# Designing a nanobody against a Spirochaetales HTH arsR-type domain-containing protein

Target, the HTH arsR-type domain-containing protein from Spirochaetales: MEIDFAKGSLILKAIADPTRICIVHILSCDEMCVCDLQEYFKLTQPTLSHHLGQLKAVGVVTSRREGKWMYYSINRDVVKFLTGFLDSVFLPGSECLCRTLETFGTGKETSC

Starting nanobody, numbered sequentially along its chain: EVQLVESGGGLVQAGGSLRLSCVASGITIGDGGKAWYRQPPGNERDWVATINRVSTHYADSVKGRFTVSRDNAKNTLYLQMNSLEPEDTATYYCWDNRNDIWGQGTLVTVSS

Backbone model:
Amino acid sequence: MEIDFAKGSLILKAIADPTRICIVHILSCDEMCVCDLQEYFKLTQPTLSHHLGQLKAVGVVTSRREGKWMYYSINRDVVKFLTGFLDSVFLPGSECLCRTLETFGTGKETSC
Amino acid sequence: EVQLVESGGGLVQAGGSLRLSCVASGITIGDGGKAWYRQPPGNERDWVATINRVSTHYADSVKGRFTVSRDNAKNTLYLQMNSLEPEDTATYYCWDNRNDIWGQGTLVTVSS
């Protein structure tokens, strides 16, 4: 019910990059290792691994190791969080922050 | 509802062959990564093989002997096991990455 502006902001910052949001889109279809992802990008493995590290740090992707391969996949729980976060920010219901002031013409400072 | 049902296990002589099937319902077998795992008696579950739309990968212990494949028309994942060894004795499970769903397992026993 309460909006987690800090968590939502961190996730948005991580995906606000053309390369990283494209990686997220591709991983929503299928889990992939870095070499699989190279089929879709003209980027080196170190560059792709750097982007994947940034996504993993905020939980947008997860990884699992099988043998010598590291597979990445989208974190469905974080996707659910982000869609709910955006709904709360843009389509407020009865619990909108603006209603906590309950003043006419005077306005009071509130905290995000 | 999403289900995976393995079949094709049984008793086989060393050096023999066996094909396992994993029939999916509620999902499309071609969507998302799929994998085979096995659990030898009294041991932890081990990774066997992974298939996604780009590549297939195998554990070193089965590489060259096992082949994973999918048949979209039958919505079925396969594991072709050749040159079976007693060490391959285990309960074999199929796994769907996208939904984190496991089958019930099928027992393979390889006699010397």
């Amino acid at each position: 019910m309460e909006i987690d502006f800090a968590k939502g902001s961190l996730i948005l910052k991580a995906i606000a990059d053309p390369t990283r949001i494209c990686i997220v889109h591709i991983l929503s279809c299928d889990e992939m290792c870095v070499c699989d992802l190279q089929e879709y990008f003209k980027l080196t493995q170190p560059t792709l691994s750097h982007h994947l590290g940034q996504l993993k740090a905020v939980g947008v992707v997860t990884s699992r190791r099988e043998g010598k391969w590291m597979y990445y996949s989208i974190n469905r729980d974080v996707v659910k969080f982000l869609t709910g976060f955006l709904d709360s920010v843009f389509l407020p219901g009865s619990e909108c922050l603006c209603r906590t002031l309950e003043t006419f013409g005077t306005g009071k400072e509130t905290s995000c | 509802e999403v289900q995976l049902v393995e079949s094709g296990g049984g008793l086989v002589q060393a050096g023999g062959s066996l094909r396992l099937s994993c029939v999916a319902s509620g999902i499309t077998i071609g969507d998302g990564g799929k994998a085979w795992y096995r659990q030898p008696p009294g041991n932890e579950r081990d990774w066997v093989a992974t298939i996604n739309r780009v590549s297939t990968h195998y554990a070193d212990s089965v590489k060259g002997r096992f082949t994973v494949s999918r048949d979209n028309a039958k919505n079925t994942l396969y594991l072709q096991m050749n040159s079976l060894e007693p060490e391959d004795t285990a309960t074999y499970y199929c796994w769907d990455n996208r939904n984190d769903i496991w089958g019930q397992g099928t027992l393979v026993t390889v006699s010397s």

All structures and all gains or losses in binding described here are computed, not measured.

## The CDR loops and the target's acidic residues

Problem: In the starting binder, Gly32 of CDR1 grazes target Cys29 and Asp30. In CDR2, Arg53 rests against Asp30 and hydrogen-bonds to it through the backbone, while Ser55 bonds to target Asp36. What does G32R/R53N/S55R do?

Solution: The candidate ranks far worse than the start, which remains the current lead. No reliable binding pose emerges. Replacing the small serine beside Asp36 may be costly, but any of these changes could be responsible.

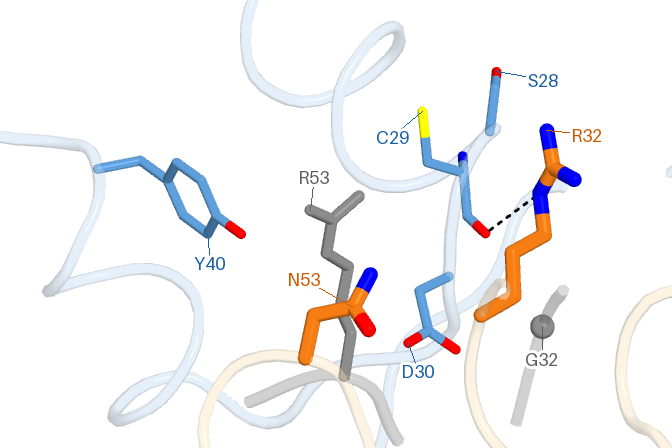
G32R and R53N beside target Ser28, Cys29, Asp30 and Tyr40, with old side chains gray, new ones orange and target residues blue. The close-ups each come from a single predicted structure, whose polar contacts are dashed; the text goes by what most predictions agree on, which may be fewer bonds.

Problem: Binder Arg98, in CDR3, hydrogen-bonds to the backbone of target Cys29 and lies near target Arg76, another positive charge. How does the reversal R98D fare?

Solution: It underperforms badly in silico and is dropped. The binder can no longer be placed with confidence. Although aspartate could attract Arg76, it cannot donate arginine's hydrogen bond, and target Asp30 may repel it.

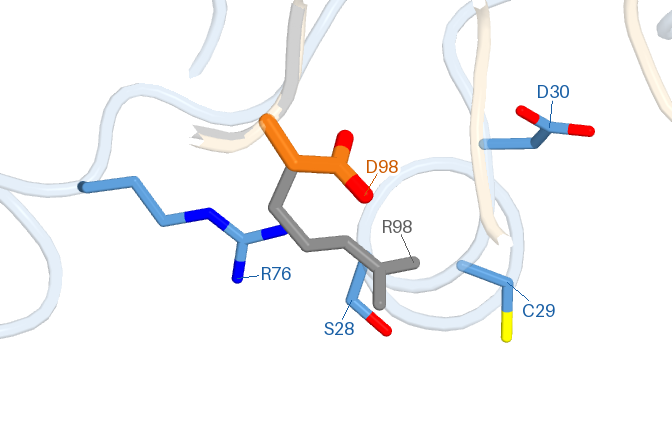
R98D laid onto the earlier design's pose, near target Cys29, Asp30 and Arg76.

Problem: Binder Val54, in CDR2, lies against target Asp36, Glu39 and Tyr40. Asn97, in CDR3, touches and hydrogen-bonds to target Glu31. What follows from V54I/N97Y?

Solution: This candidate ranks better and becomes the current lead. Ile54 keeps valine's partners. Tyr97 hydrogen-bonds to the backbones of target Leu27 and Ile74 and spreads across Leu27, Cys29, Asp30, Glu31 and Ser73. Binder Tyr37 loses its hold on target Glu66, and Arg53 its bond to Asp30. Tyrosine's broad ring and polar tip probably outweigh those losses, though isoleucine may contribute.

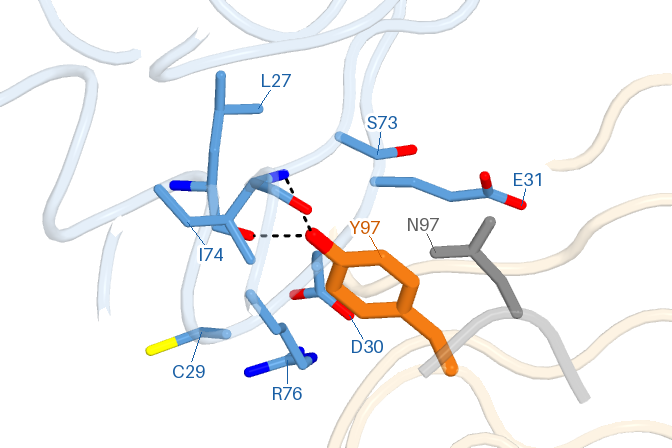
N97Y among target Leu27, Cys29, Asp30, Glu31, Ser73 and Ile74.

Problem: The backbone of binder Gly33, in CDR1, hydrogen-bonds to target Asp30, and binder Ser55 bonds to target Asp36. What happens with G33I/S55I?

Solution: The pair ranks far worse, so the current lead stands. No dependable pose is found. Isoleucine lacks serine's hydroxyl for Asp36, and at position 33 its branching close to the backbone may crowd the target loop.

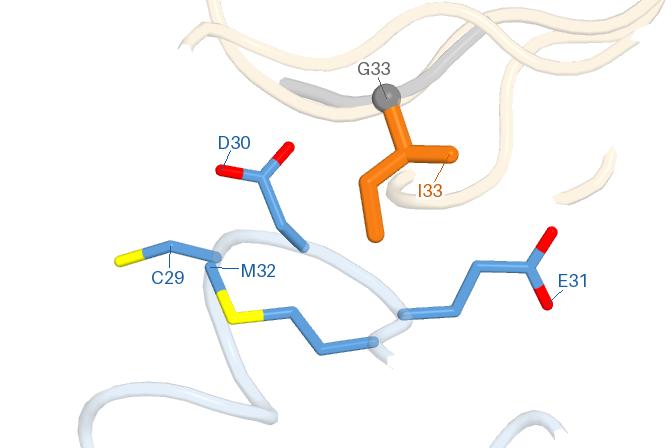
G33I overlaid on the earlier design's pose, beside target Cys29, Asp30, Glu31 and Met32.

## Around target Asp36 and the Asp30 loop

Problem: Binder His57, in CDR2, leans on target Trp69 and hydrogen-bonds to target Tyr71. What is the effect of H57R?

Solution: It outperforms the current lead in silico and takes its place. Arg57 stays against Trp69 and trades the Tyr71 bond for a salt bridge with target Asp36, while binder Tyr37 regains its bond to target Glu66. Arginine seems to suit this spot because it can lie along an aromatic ring while reaching a carboxylate.

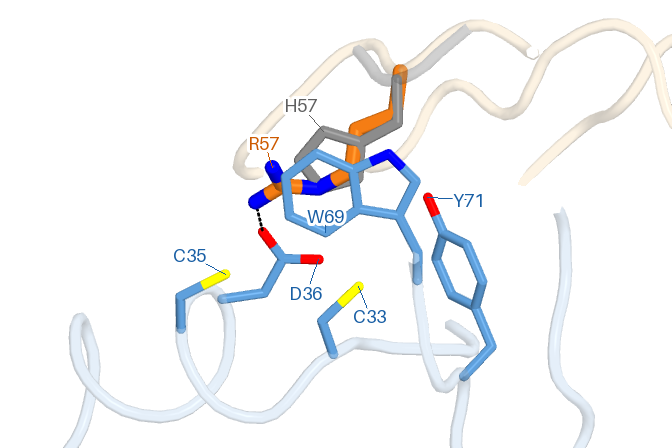
H57R with target Asp36, Trp69 and Tyr71.

Problem: Binder Arg57 now engages target Asp36 and Trp69. Binder Tyr97 covers the target's Asp30 loop, bonds to the Leu27 and Ile74 backbones, and reaches Arg76 through its own backbone. How does R57N/Y97M compare?

Solution: It ranks worse and is set aside. Asn57 touches Trp69 and bonds to target Tyr71 but forms no salt bridge, and Met97 contacts only target Glu31. Binder Gly32 and Arg53 gain hydrogen bonds around target Cys29, apparently too little to offset the losses.

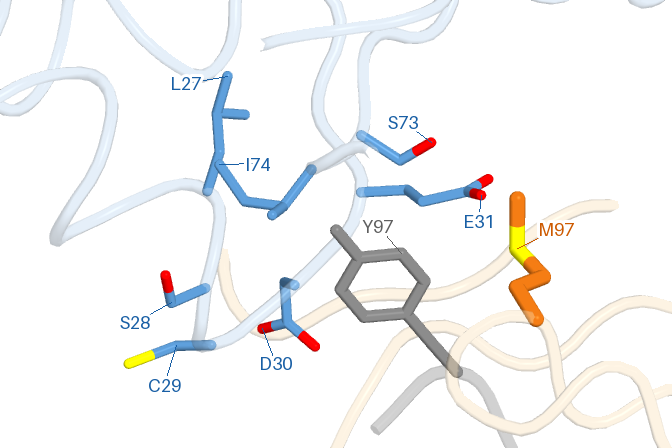
Y97M near target Leu27, Cys29, Asp30, Glu31, Ser73 and Ile74.

Problem: Binder Gly33 bonds through its backbone to target Asp30, whereas Asn99 in CDR3 has no lasting target contact. What comes of G33P/N99G?

Solution: The candidate underperforms by a wide margin in silico and is discarded. Its placement on the target is uncertain. Proline has no backbone amide hydrogen to offer Asp30, which is a plausible cause, although glycine could also loosen CDR3.

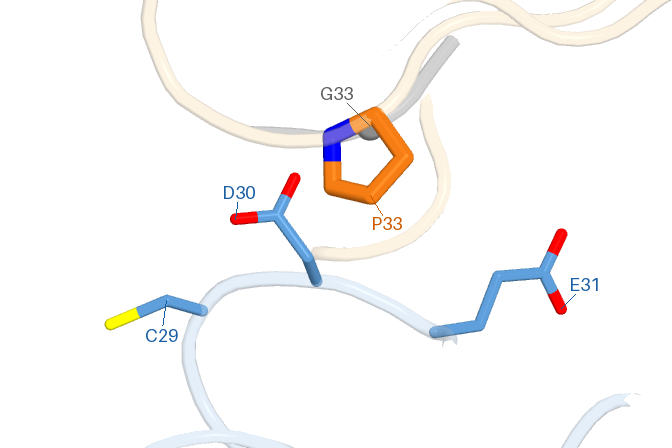
G33P superimposed on the earlier design's pose, with target Cys29, Asp30 and Glu31.

Problem: Binder Arg53 rests on target Asp30, and binder Arg57 pairs with target Asp36 while touching Trp69. Where does R53Y/R57K rank?

Solution: It ranks worse, and neither change is kept. Tyr53 still meets Asp30 and adds a backbone hydrogen bond to it, while Lys57 preserves both the salt bridge and the Trp69 contact. These contacts do not explain the decline.

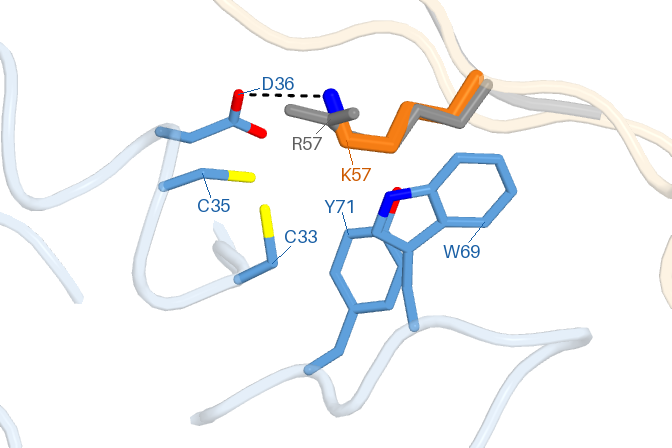
R57K beside target Asp36, Trp69 and Tyr71.

Problem: Binder Ile54 sits against target Asp36, Glu39 and Tyr40, and binder Arg98 now leans on target Cys29. What does I54Y/R98E bring?

Solution: Ranking far worse, it leaves the current lead in place. The prediction settles on no trustworthy pose. Glutamate echoes the earlier aspartate at position 98, suggesting that negative charge is unwelcome there, but tyrosine may also be too large against the target helix.

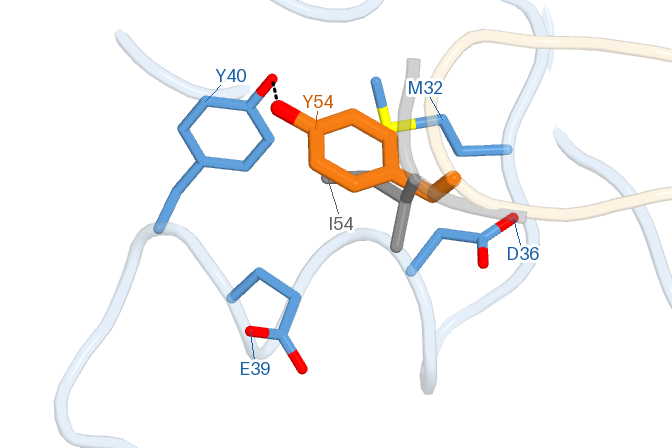
I54Y facing target Met32, Asp36, Glu39 and Tyr40.

## Along target Cys29 to Glu31

Problem: Binder Arg53 and Arg98 lie against target Asp30 and Cys29, respectively. How does the design respond to R53K/R98I?

Solution: It ranks better, and both changes enter the current lead. Lys53 makes a backbone hydrogen bond to Asp30. Ile98 keeps the Cys29 contact and bonds through its backbone to target Arg76. A neutral side chain may help by preserving packing without putting positive charge near Arg76, though neither change is tested alone.

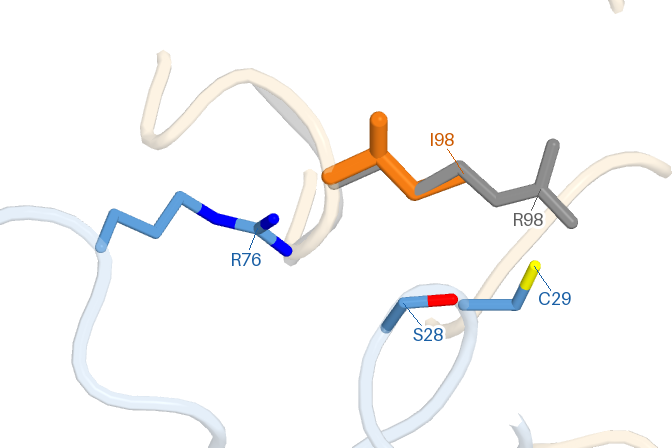
R98I next to target Ser28, Cys29 and Arg76.

Problem: The backbone of binder Gly33 now bonds to target Asp30 and to the backbone of Cys29. Asp31 in CDR1 and Thr56 in CDR2 make no persistent target contact. What about D31I/G33S/T56I?

Solution: The candidate outperforms the current lead in silico and replaces it. Ser33 retains the backbone bonds and adds side-chain hydrogen bonds to Asp30 and the backbone of target Glu31. Binder Ile54 also gains contact with target Met32. Neither new isoleucine steadily touches the target, so the small hydroxyl is the likeliest contributor, although indirect effects remain possible.

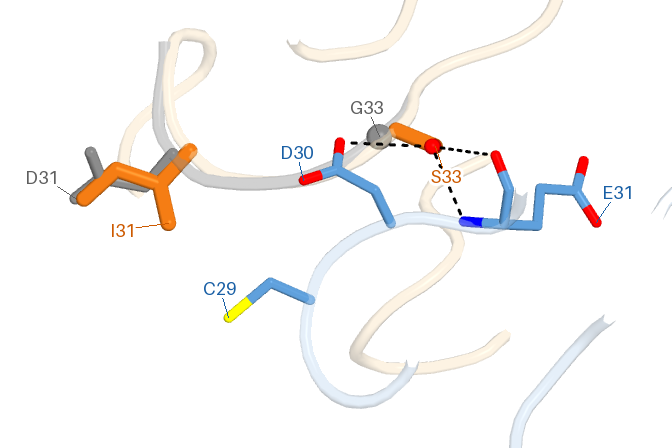
G33S and D31I with target Cys29, Asp30 and Glu31.

Problem: Binder Tyr97 bonds to the backbones of target Leu27 and Ile74 and covers Cys29, Asp30, Glu31 and Ser73. What does a different ring, Y97H, do?

Solution: This single change ranks far worse and is not adopted. His97 touches only Glu31, and binder Ser33 rearranges, losing several of its bonds along the target loop. Histidine is probably too short to reach tyrosine's backbone partners, and tyrosine may also help hold CDR1 in position.

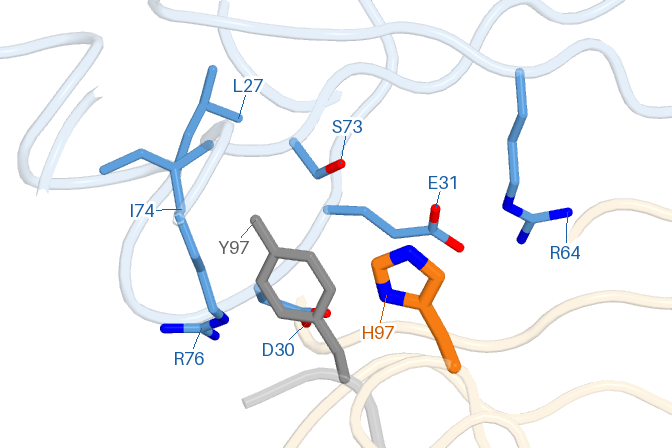
Y97H among target Leu27, Asp30, Glu31, Ser73 and Ile74.

Problem: Binder Ser33 hydrogen-bonds along target Cys29, Asp30 and Glu31. How does S33K fare on this acidic stretch?

Solution: It underperforms in silico, so serine stays. Lys33 forms salt bridges with target Glu31 and Glu66 but approaches the positive target Arg64. The hydroxyl's bonds and the Cys29 backbone bond disappear, as does the packing of binder Thr50 and Asn52 against target Tyr71 and Met32. Close fit appears to matter more here than added charge pairing.

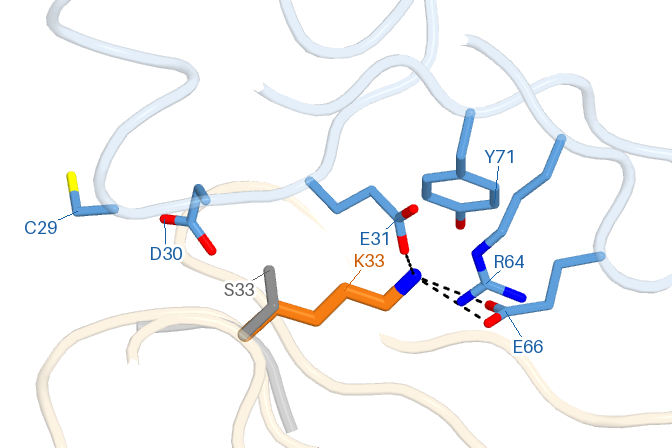
S33K near target Cys29, Asp30, Glu31, Arg64 and Glu66.

## Contacts with target Asp36, Trp69 and Arg76

Problem: Binder Ser55 bonds to target Asp36, while binder Ile98 touches target Cys29 and bonds through its backbone to Arg76. What results from S55W/I98W?

Solution: The candidate ranks far worse and goes no further. No convincing complex is predicted. Tryptophan removes the hydroxyl that served Asp36, and its bulk may be hard to accommodate at either position.

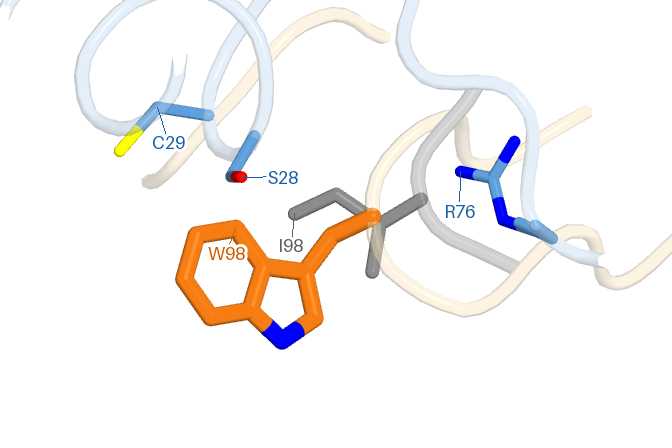
I98W alongside target Ser28, Cys29 and Arg76.

Problem: Binder Ser55 and Arg57 both engage target Asp36, with Arg57 also against Trp69, and binder Ile98 meets target Cys29 and Arg76. How does S55K/R57L/I98L perform?

Solution: It heavily underperforms the current lead in silico and is rejected. Its pose is unresolved. Disrupting the serine and arginine arrangement around Asp36 seems a likelier cause than the conservative swap at position 98, but the effects cannot be separated.

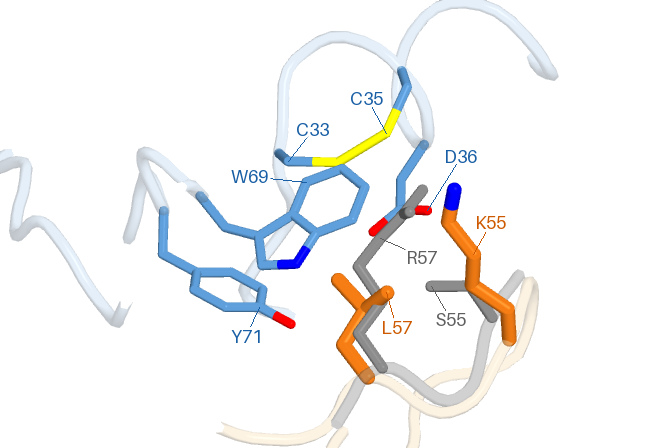
R57L and S55K around target Asp36, Trp69 and Tyr71.

Problem: Binder Arg57 forms a salt bridge with target Asp36 and lies along target Trp69. What does R57A do alone?

Solution: It ranks far worse, and arginine is retained. Ala57 still touches Trp69 but has no charge to pair with Asp36. The salt bridge probably matters, along with arginine's longer packing surface.

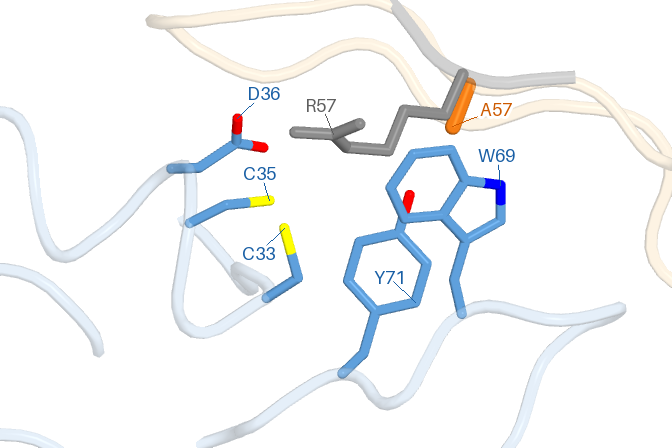
R57A with target Asp36, Trp69 and Tyr71.

## The interface as a whole

The best design overall carries D31I/G33S/R53K/V54I/T56I/H57R/N97Y/R98I. It ranks far better than the start, and its interface is predicted with confidence.

Its sequence: EVQLVESGGGLVQAGGSLRLSCVASGITIGIGSKAWYRQPPGNERDWVATINKISIRYADSVKGRFTVSRDNAKNTLYLQMNSLEPEDTATYYCWDYINDIWGQGTLVTVSS

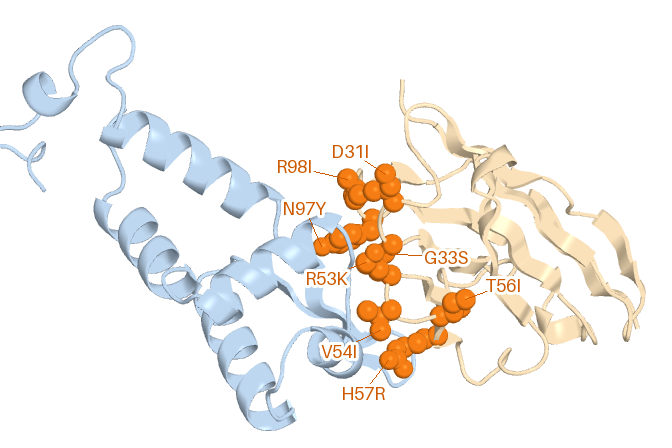
The whole final complex, with the target pale blue, the binder pale orange and side chains that differ from the start as orange spheres.

The predictions most clearly favor tyrosine at binder position 97, reaching the backbones of target Leu27 and Ile74, and arginine at 57, spanning target Asp36 and Trp69. Single changes support both, and also favor serine over lysine at 33, against the target's Asp30 loop.

Combined changes suggest keeping a small hydrogen-bonding residue at binder position 55 and isoleucine at 54 and 98. The unchanged binder residues Tyr37, Trp47, Thr50, Asn52, Asp60 and Trp95 also contribute to the modelled interface, though their importance is untested.

The predictions disfavor negative charge at binder position 98 and shortening the side chains at 57 or 97. Less certainly, they disfavor proline or isoleucine at 33 and larger residues at 55. Even on this acidic surface, they favor positive charge only where it fits without disturbing nearby hydrogen bonds and packing.